Changing a minibinder against a DUF6265 domain-containing protein

The target is a DUF6265 domain-containing protein from Sphingomonadales.

Target sequence: MHRQYWIASTACMALALPASAQESDLGWLVGKWCTEKSEAARTTTCETWTPIGNGVMRGLGKTLHERYITIDEQMEIRRDGEGFVLHSEPIRQKPTNFFARGVQPAMAVRFENRAHDYPQVVRYWREGDMLMAEISLADGSKPRRWTYRREPVPE

Starting binder sequence: RPPPRDDDDDDDDDDDDDDDYERYFKQQLRAASRLLEIIEELERRLRRSRGGSPESRALRVQISMFKSELLELLESIAEHYERYKERRRRREEQ

Here is the predicted structure of the unmutated complex.
């Protein structure tokens, strides 16, 4: 009987985000991430995410076609209460904000803006060594998903 | 690999390719300029931060990552321009 209380308490503590981790709450997102490279795939998509510095995580989305690099968008993530705001600046489109309200699950974040045409939802989460990204409408329809692997560091 | 074209190197095709390259260069030069603005802002914040602080260390990482991205972009722009020059030279010889 008493051991069941211990198990429940431990599980609850494991999901609590300590205050000292606020600057790296999305630390699992940090890195250089690219879709799988293969001889058949001529296009690779990459996202680079910095650690938090001065309250901001910064992101850069790019597409590689053979040796051509196209910068697709610049992004920022800031704390917003217990949640986050994703500010997206596509190179050829108007900036858009997406909101992750409240505490997010471990290793996952869901940003939403129902006033945007498409996407209305931007999700990131980890699956083992992979970073998953998905965009969709608010009801989950019209999904588009990327599977990223961490880019090897130089040398 | 597009098939060879007898008159694929004619002036109409050359003009369309030149417009595409100009549009690409302008877009990526604007992106490079934006990256430079971000780096400069980060460097100003770094100069105002306390040396050795966690903030200073985080800013240095952000600057390093953006400089690496800028270098890769500039190398891509230069390579794309060299390819453009070579294609144009070959059209002019044919």
């Amino acid at each position: 009987m008493h051991r069941q209380y211990w198990i429940a308490s431990t599980a609850c503590m494991a999901l609590a985000l300590p205050a000292s981790a606020q600057e790296s709450d999305l630390g699992w997102l940090v890195g250089k991430w690219c879709t799988e490279k293969s001889e058949a795939a001529r296009t690779t998509t990459c996202e680079t995410w910095t650690p938090i510095g001065n309250g901001v995580m910064r992101g850069l989305g790019k597409t590689l076609h053979e040796r051509y690099i196209t910068i697709d968008e610049q992004m920022e993530i800031r704390r917003d209460g217990e949640g986050f705001v994703l500010h997206s600046e596509p190179i050829r489109q108007k900036p858009t904000n997406f909101f992750a309200r409240g505490v997010q699950p471990a290793m996952a974040v869901r940003f939403e803006n129902r006033a945007h045409d498409y996407p209305q939802v931007v999700r990131y989460w980890r699956e083992g060594d992979m970073l998953m990204a998905e965009i969709s409408l608010a009801d989950g329809s019209k999904p588009r998903r990327w599977t990223y692997r961490r880019e090897p560091v130089p040398e | 690999r597009p098939p060879p074209r007898d008159d694929d190197d004619d002036d109409d095709d050359d003009d369309d390719d030149d417009d595409d390259y100009e549009r690409y260069f302008k877009q990526q030069l604007r992106a490079a300029s934006r990256l430079l603005e971000i780096i400069e802002e980060l460097e100003r914040r770094l100069r105002r931060s306390r040396g050795g602080s966690p903030e200073s260390r985080a800013l240095r990482v952000q600057i390093s990552m953006f400089k690496s991205e800028l270098l890769e972009l500039l190398e891509s722009i230069a390579e794309h321009y060299e390819r453009y020059k070579e294609r144009r030279r070959r059209r002019e010889e044919q």

Every structure and every effect on binding described here comes from computer prediction, not from a laboratory test.

Q: The starting binder is our template, the best design so far. How would binding shift if it took on Leu73Glu?

A: It is predicted to weaken. Leu73, on the binder's second helix, rests against the target's Ile69 and Ile71. Glutamate hardly reaches either, and binder Tyr24, Gln27 and Gln28 lose contacts too. A charged group is probably a poor partner for two greasy side chains.

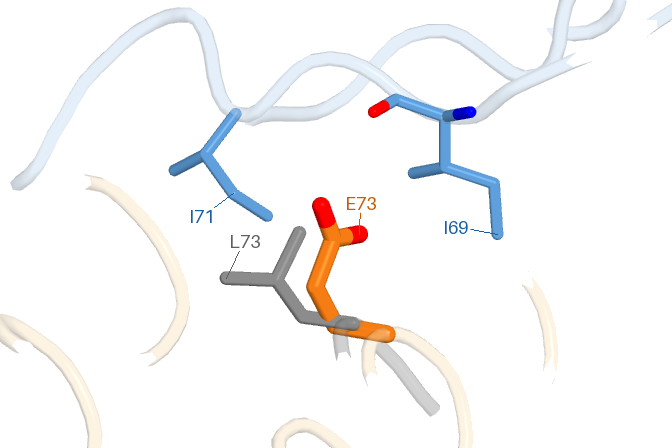
Leu73Glu beside target Ile69 and Ile71, with the old side chain in gray, the new one in orange and target residues in blue. Each close-up shows one of several predicted models, with close polar atoms joined by dashes; the discussion ignores those that don't recur across predictions.

Q: Does Gln27Ser damage binding?

A: It doesn't; predicted binding is stable. Gln27, on the first helix, leans on the target's Arg92, while the shorter serine only grazes target Ile91. That glutamine contact seems dispensable. The template stays.

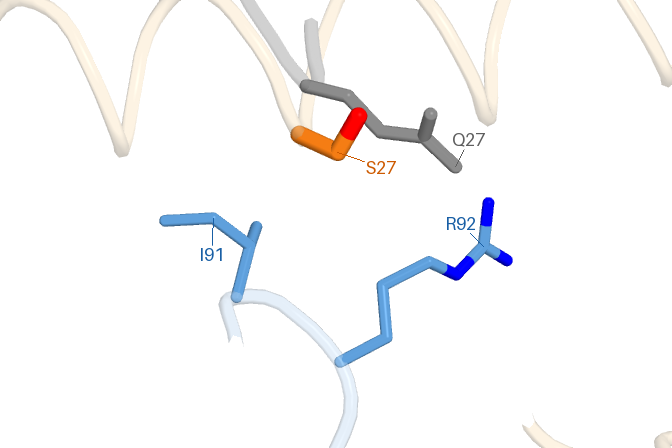
Gln27Ser with target Ile91 and Arg92.

Q: Does the Glu69Val variant lose affinity?

A: Yes, predicted affinity falls. The binder's Glu69, on the second helix, hydrogen-bonds to target Thr48, forms a salt bridge with Lys62 and touches Leu60. Valine keeps Leu60 and adds Ile71, but can make neither polar bond. The extra packing apparently cannot replace them.

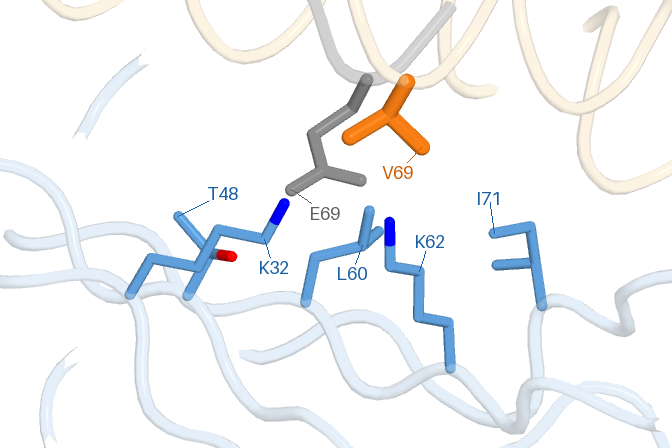
Glu69Val with target Lys32, Thr48, Leu60, Lys62 and Ile71.

Q: What would Ser68Leu + Glu72Arg do to binding?

A: It would likely weaken sharply. Both changes are on the second helix, where position 68 has no lasting contact with either side chain. Arg72 gives up the glutamate's salt bridge to target Lys62 and sits near another positive residue, target Lys32, and the binder shifts. Charge reversal is the plausible cause, though it is not tried alone.

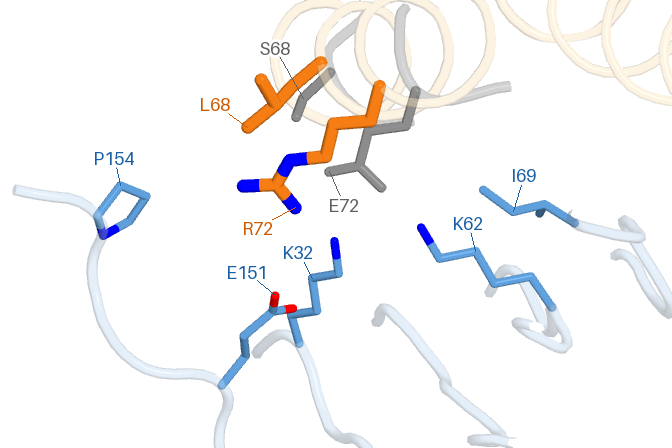
Ser68Leu + Glu72Arg with target residues including Lys32, Lys62 and Ile69.

Q: Is Glu55Asp harmful to binding?

A: No, modelled binding holds steady. Glu55, on the second helix, just brushes Asn54 in a target loop. The shorter aspartate settles against target Gly53 and hydrogen-bonds to the backbone of Asn54. These contacts bring no clear benefit, so the change is not kept.

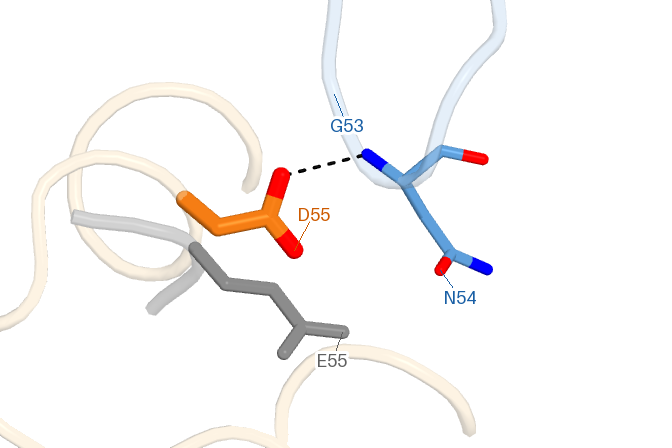
Glu55Asp with target Gly53 and Asn54.

Q: Does Glu55His + Ala58Gln cost the binder affinity?

A: Yes, the predicted loss is large. His55 loses even the faint touch on target Asn54. One helical turn along, Ala58 skims target Ile52 and Gly53, whereas the larger glutamine presses on Pro51. These small differences don't explain so big a drop, and neither change can be singled out.

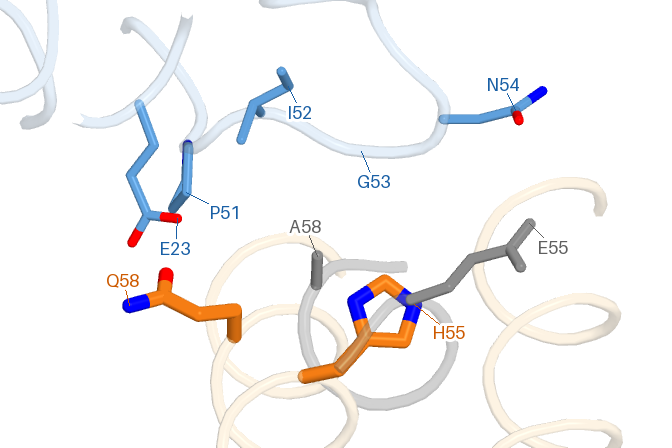
Glu55His + Ala58Gln with target residues including Pro51, Ile52, Gly53 and Asn54.

Q: How would binding respond to Leu73Ile + Arg83Lys?

A: It is expected to weaken. Isoleucine at 73 still meets target Ile71 but lets go of Ile69. Farther along the second helix, Lys83 loses the arginine's packing against target Tyr68 while staying near the like-charged Arg67. Both changes preserve chemical character and both give up a contact, so shape may matter at either site.

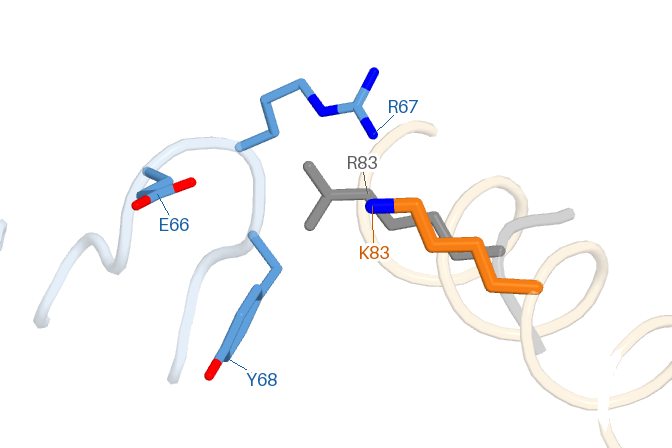
Arg83Lys with target Glu66, Arg67 and Tyr68.

Q: Does Gln27Tyr hurt binding?

A: It doesn't; predicted binding improves. Glutamine contacts only the target's Arg92, but tyrosine lies against both Ile91 and Arg92. Binder Arg30 gains a hydrogen bond to the Ile91 backbone, and Ala31 packs on that residue too. A broad ring probably covers this loop better than glutamine or serine can. This variant becomes the template.

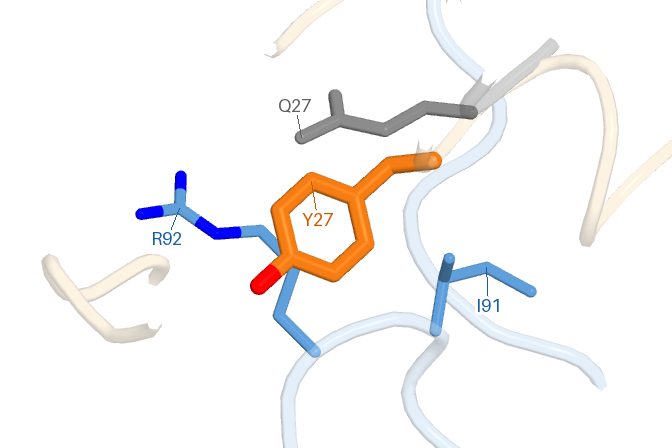
Gln27Tyr with target Ile91 and Arg92.

Q: Does the Ser76Phe variant give up affinity?

A: Yes, computed affinity drops. Ser76, on the second helix, nestles against target Ile69 and hydrogen-bonds to its backbone. Phenylalanine spreads across target Arg67, Tyr68 and Ile69 but has no hydroxyl for that bond. The binder moves, and its Tyr24 loses a bond to the same backbone. A small polar group seems more useful here than wider coverage.

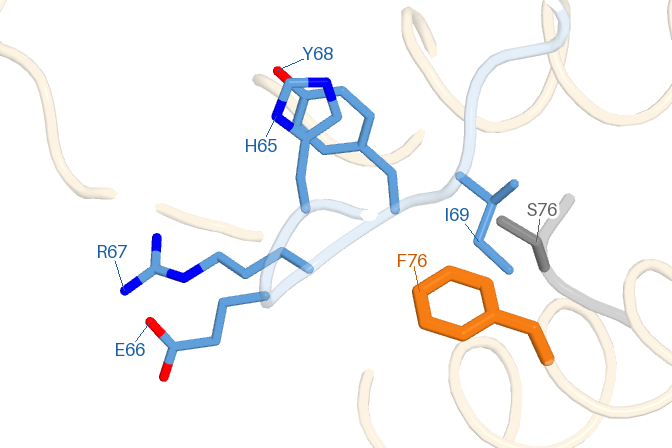
Ser76Phe with target residues His65 through Ile69.

Q: Which way would binding move with Leu35Ile + Leu42Tyr?

A: It would probably weaken. Both changes are on the first helix. Ile35 packs against target Leu60 as leucine does, and Tyr42 turns a glancing contact with target Arg58 into a hydrogen bond. Elsewhere, binder Gln62 loses its hydrogen bond to target Thr50, and Pro2 leaves target Pro90. Those losses may outweigh the gain, but which change causes them is unclear.

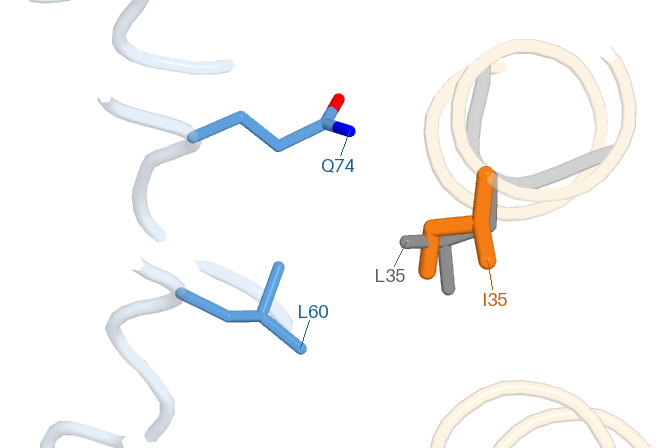
Leu35Ile with target Leu60 and Gln74.

Q: Does Arg1Pro + Tyr24Leu impair binding?

A: No, predicted binding is about level. Proline at the binder's tip abandons the arginine's contacts with target Glu73 and Tyr148. On the first helix, Leu24 keeps target Tyr68 but loses Thr70 and the hydrogen bond to the Ile69 backbone. The binder repositions, and its Gln28 bonds to that backbone while Tyr27 bonds to target Arg92, which may compensate. The template is unchanged.

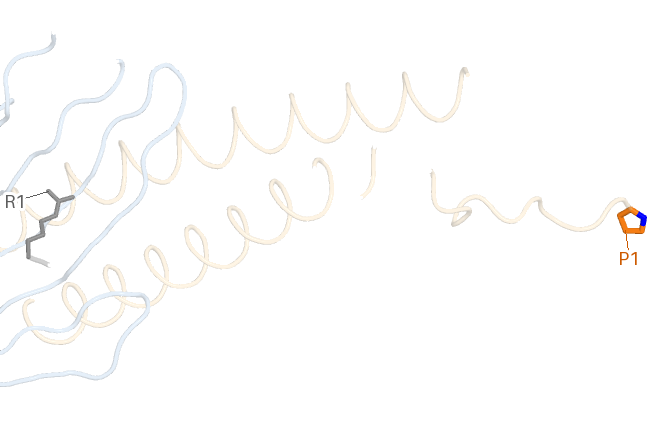
Arg1Pro, with the old binder laid onto the new pose and no target residue near enough to draw.

Q: Is affinity lost with Ser76Val?

A: Yes, and heavily, according to the prediction. Valine still touches target Ile69 but cannot hydrogen-bond to its backbone. The binder shifts, and its Tyr24, Tyr27 and Gln28 all lose contacts. Valine is much smaller than phenylalanine, so the missing hydroxyl is a likelier common explanation than bulk alone.

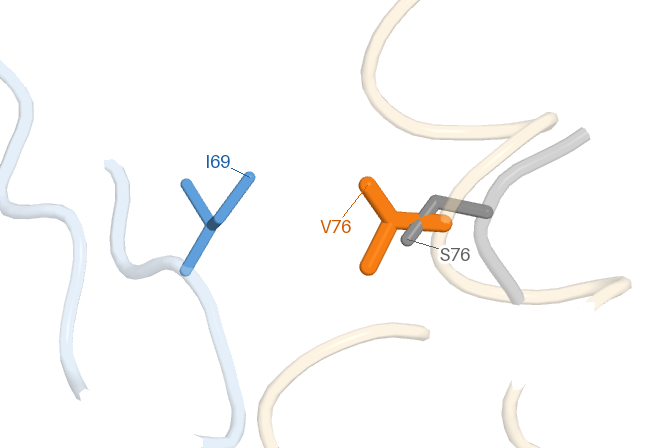
Ser76Val with target Ile69, the old binder laid onto the new pose.

Q: How would binding shift if the binder took on Glu40Ala + Glu79Arg?

A: It is predicted to strengthen. Position 40, on the first helix, makes no steady contact before or after. Glu79, on the second, is by now only grazing target Arg67, and Arg79 has no lasting partner. The contacts don't account for the gain. The pair makes the binder less negative, and alanine suits a helix, but both explanations are guesses. Both changes enter the template.

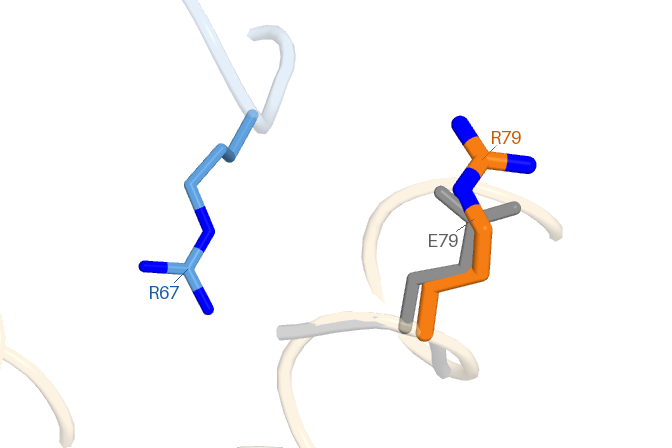
Glu79Arg with target Arg67.

Q: Does Pro2Ile + Arg30Lys damage binding?

A: It doesn't; expected binding is stable. Pro2, in the binder's leading loop, only skims the target. Ile2 packs against target Pro90, Phe98 and Pro119, and its backbone hydrogen-bonds to Glu73. On the first helix, Lys30 keeps the arginine's packing and hydrogen bond with target Ile91. With no clear gain, neither change is carried forward.

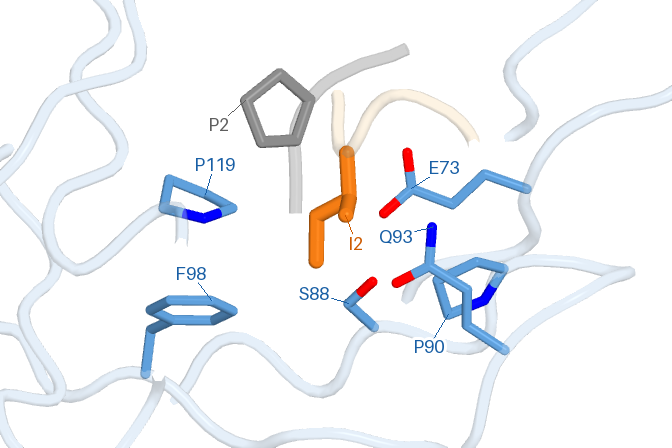
Pro2Ile with target residues including Glu73, Pro90, Phe98 and Pro119, the old binder laid onto the new pose.

Q: Does the Pro3Ala variant lose affinity?

A: No, predicted affinity is preserved. Pro3 is in faint contact with target Glu73. Alanine, which has the backbone NH that proline lacks, hydrogen-bonds to Glu73 through its backbone and touches target Pro90. Binder Arg1 gains contacts too, yet the template stays. This loop may be too mobile for such contacts to count.

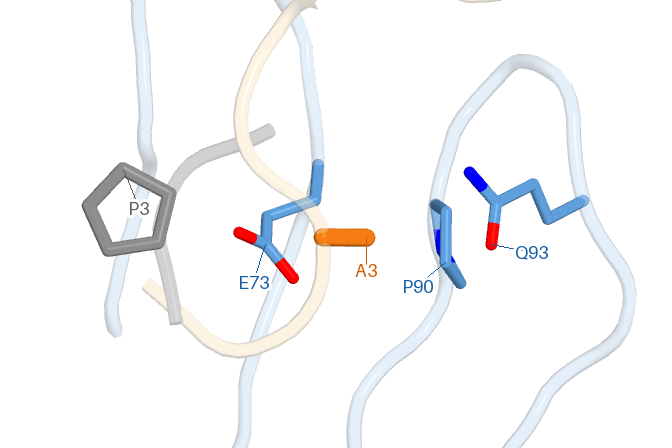
Pro3Ala with target Glu73, Pro90 and Gln93.

The best design overall carries Gln27Tyr + Glu40Ala + Glu79Arg. It is predicted to bind far better than the starting binder, and its interface is modelled with confidence.

Final binder sequence: RPPPRDDDDDDDDDDDDDDDYERYFKYQLRAASRLLEIIAELERRLRRSRGGSPESRALRVQISMFKSELLELLESIARHYERYKERRRRREEQ

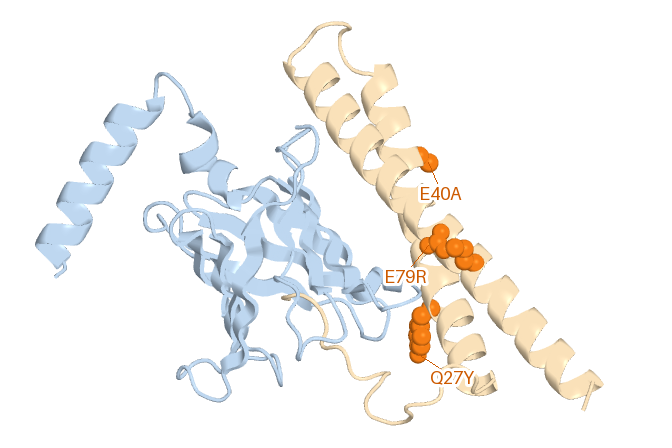
The final complex, with the target in pale blue, the binder in pale orange and the side chains that differ from the start as orange spheres.

The predictions favor two helices that combine hydrophobic packing with well-placed polar bonds. On the binder, that means leucine at 73 against target Ile71, a small hydrogen-bonding serine at 76 for the Ile69 backbone, and tyrosine at 27 across Ile91 and Arg92. They also favor glutamate at 69 and, less certainly, at 72, both paired with target Lys62. Binder Gln28, Gln62 and Phe66, never varied, complete much of the interface by meeting target Thr70 and Ile71, Thr50, and Arg58 respectively. Ala40 and Arg79 are favored only as a pair, for reasons the contacts leave open.

The predictions argue against a negative charge at binder position 73, hydrophobic replacements at 69 or 76, and probably a positive charge at 72. Extra contacts from the leading loop or from position 55 bring no clear predicted gain, and added packing does not appear to repay the loss of the polar bonds at 69 or 76.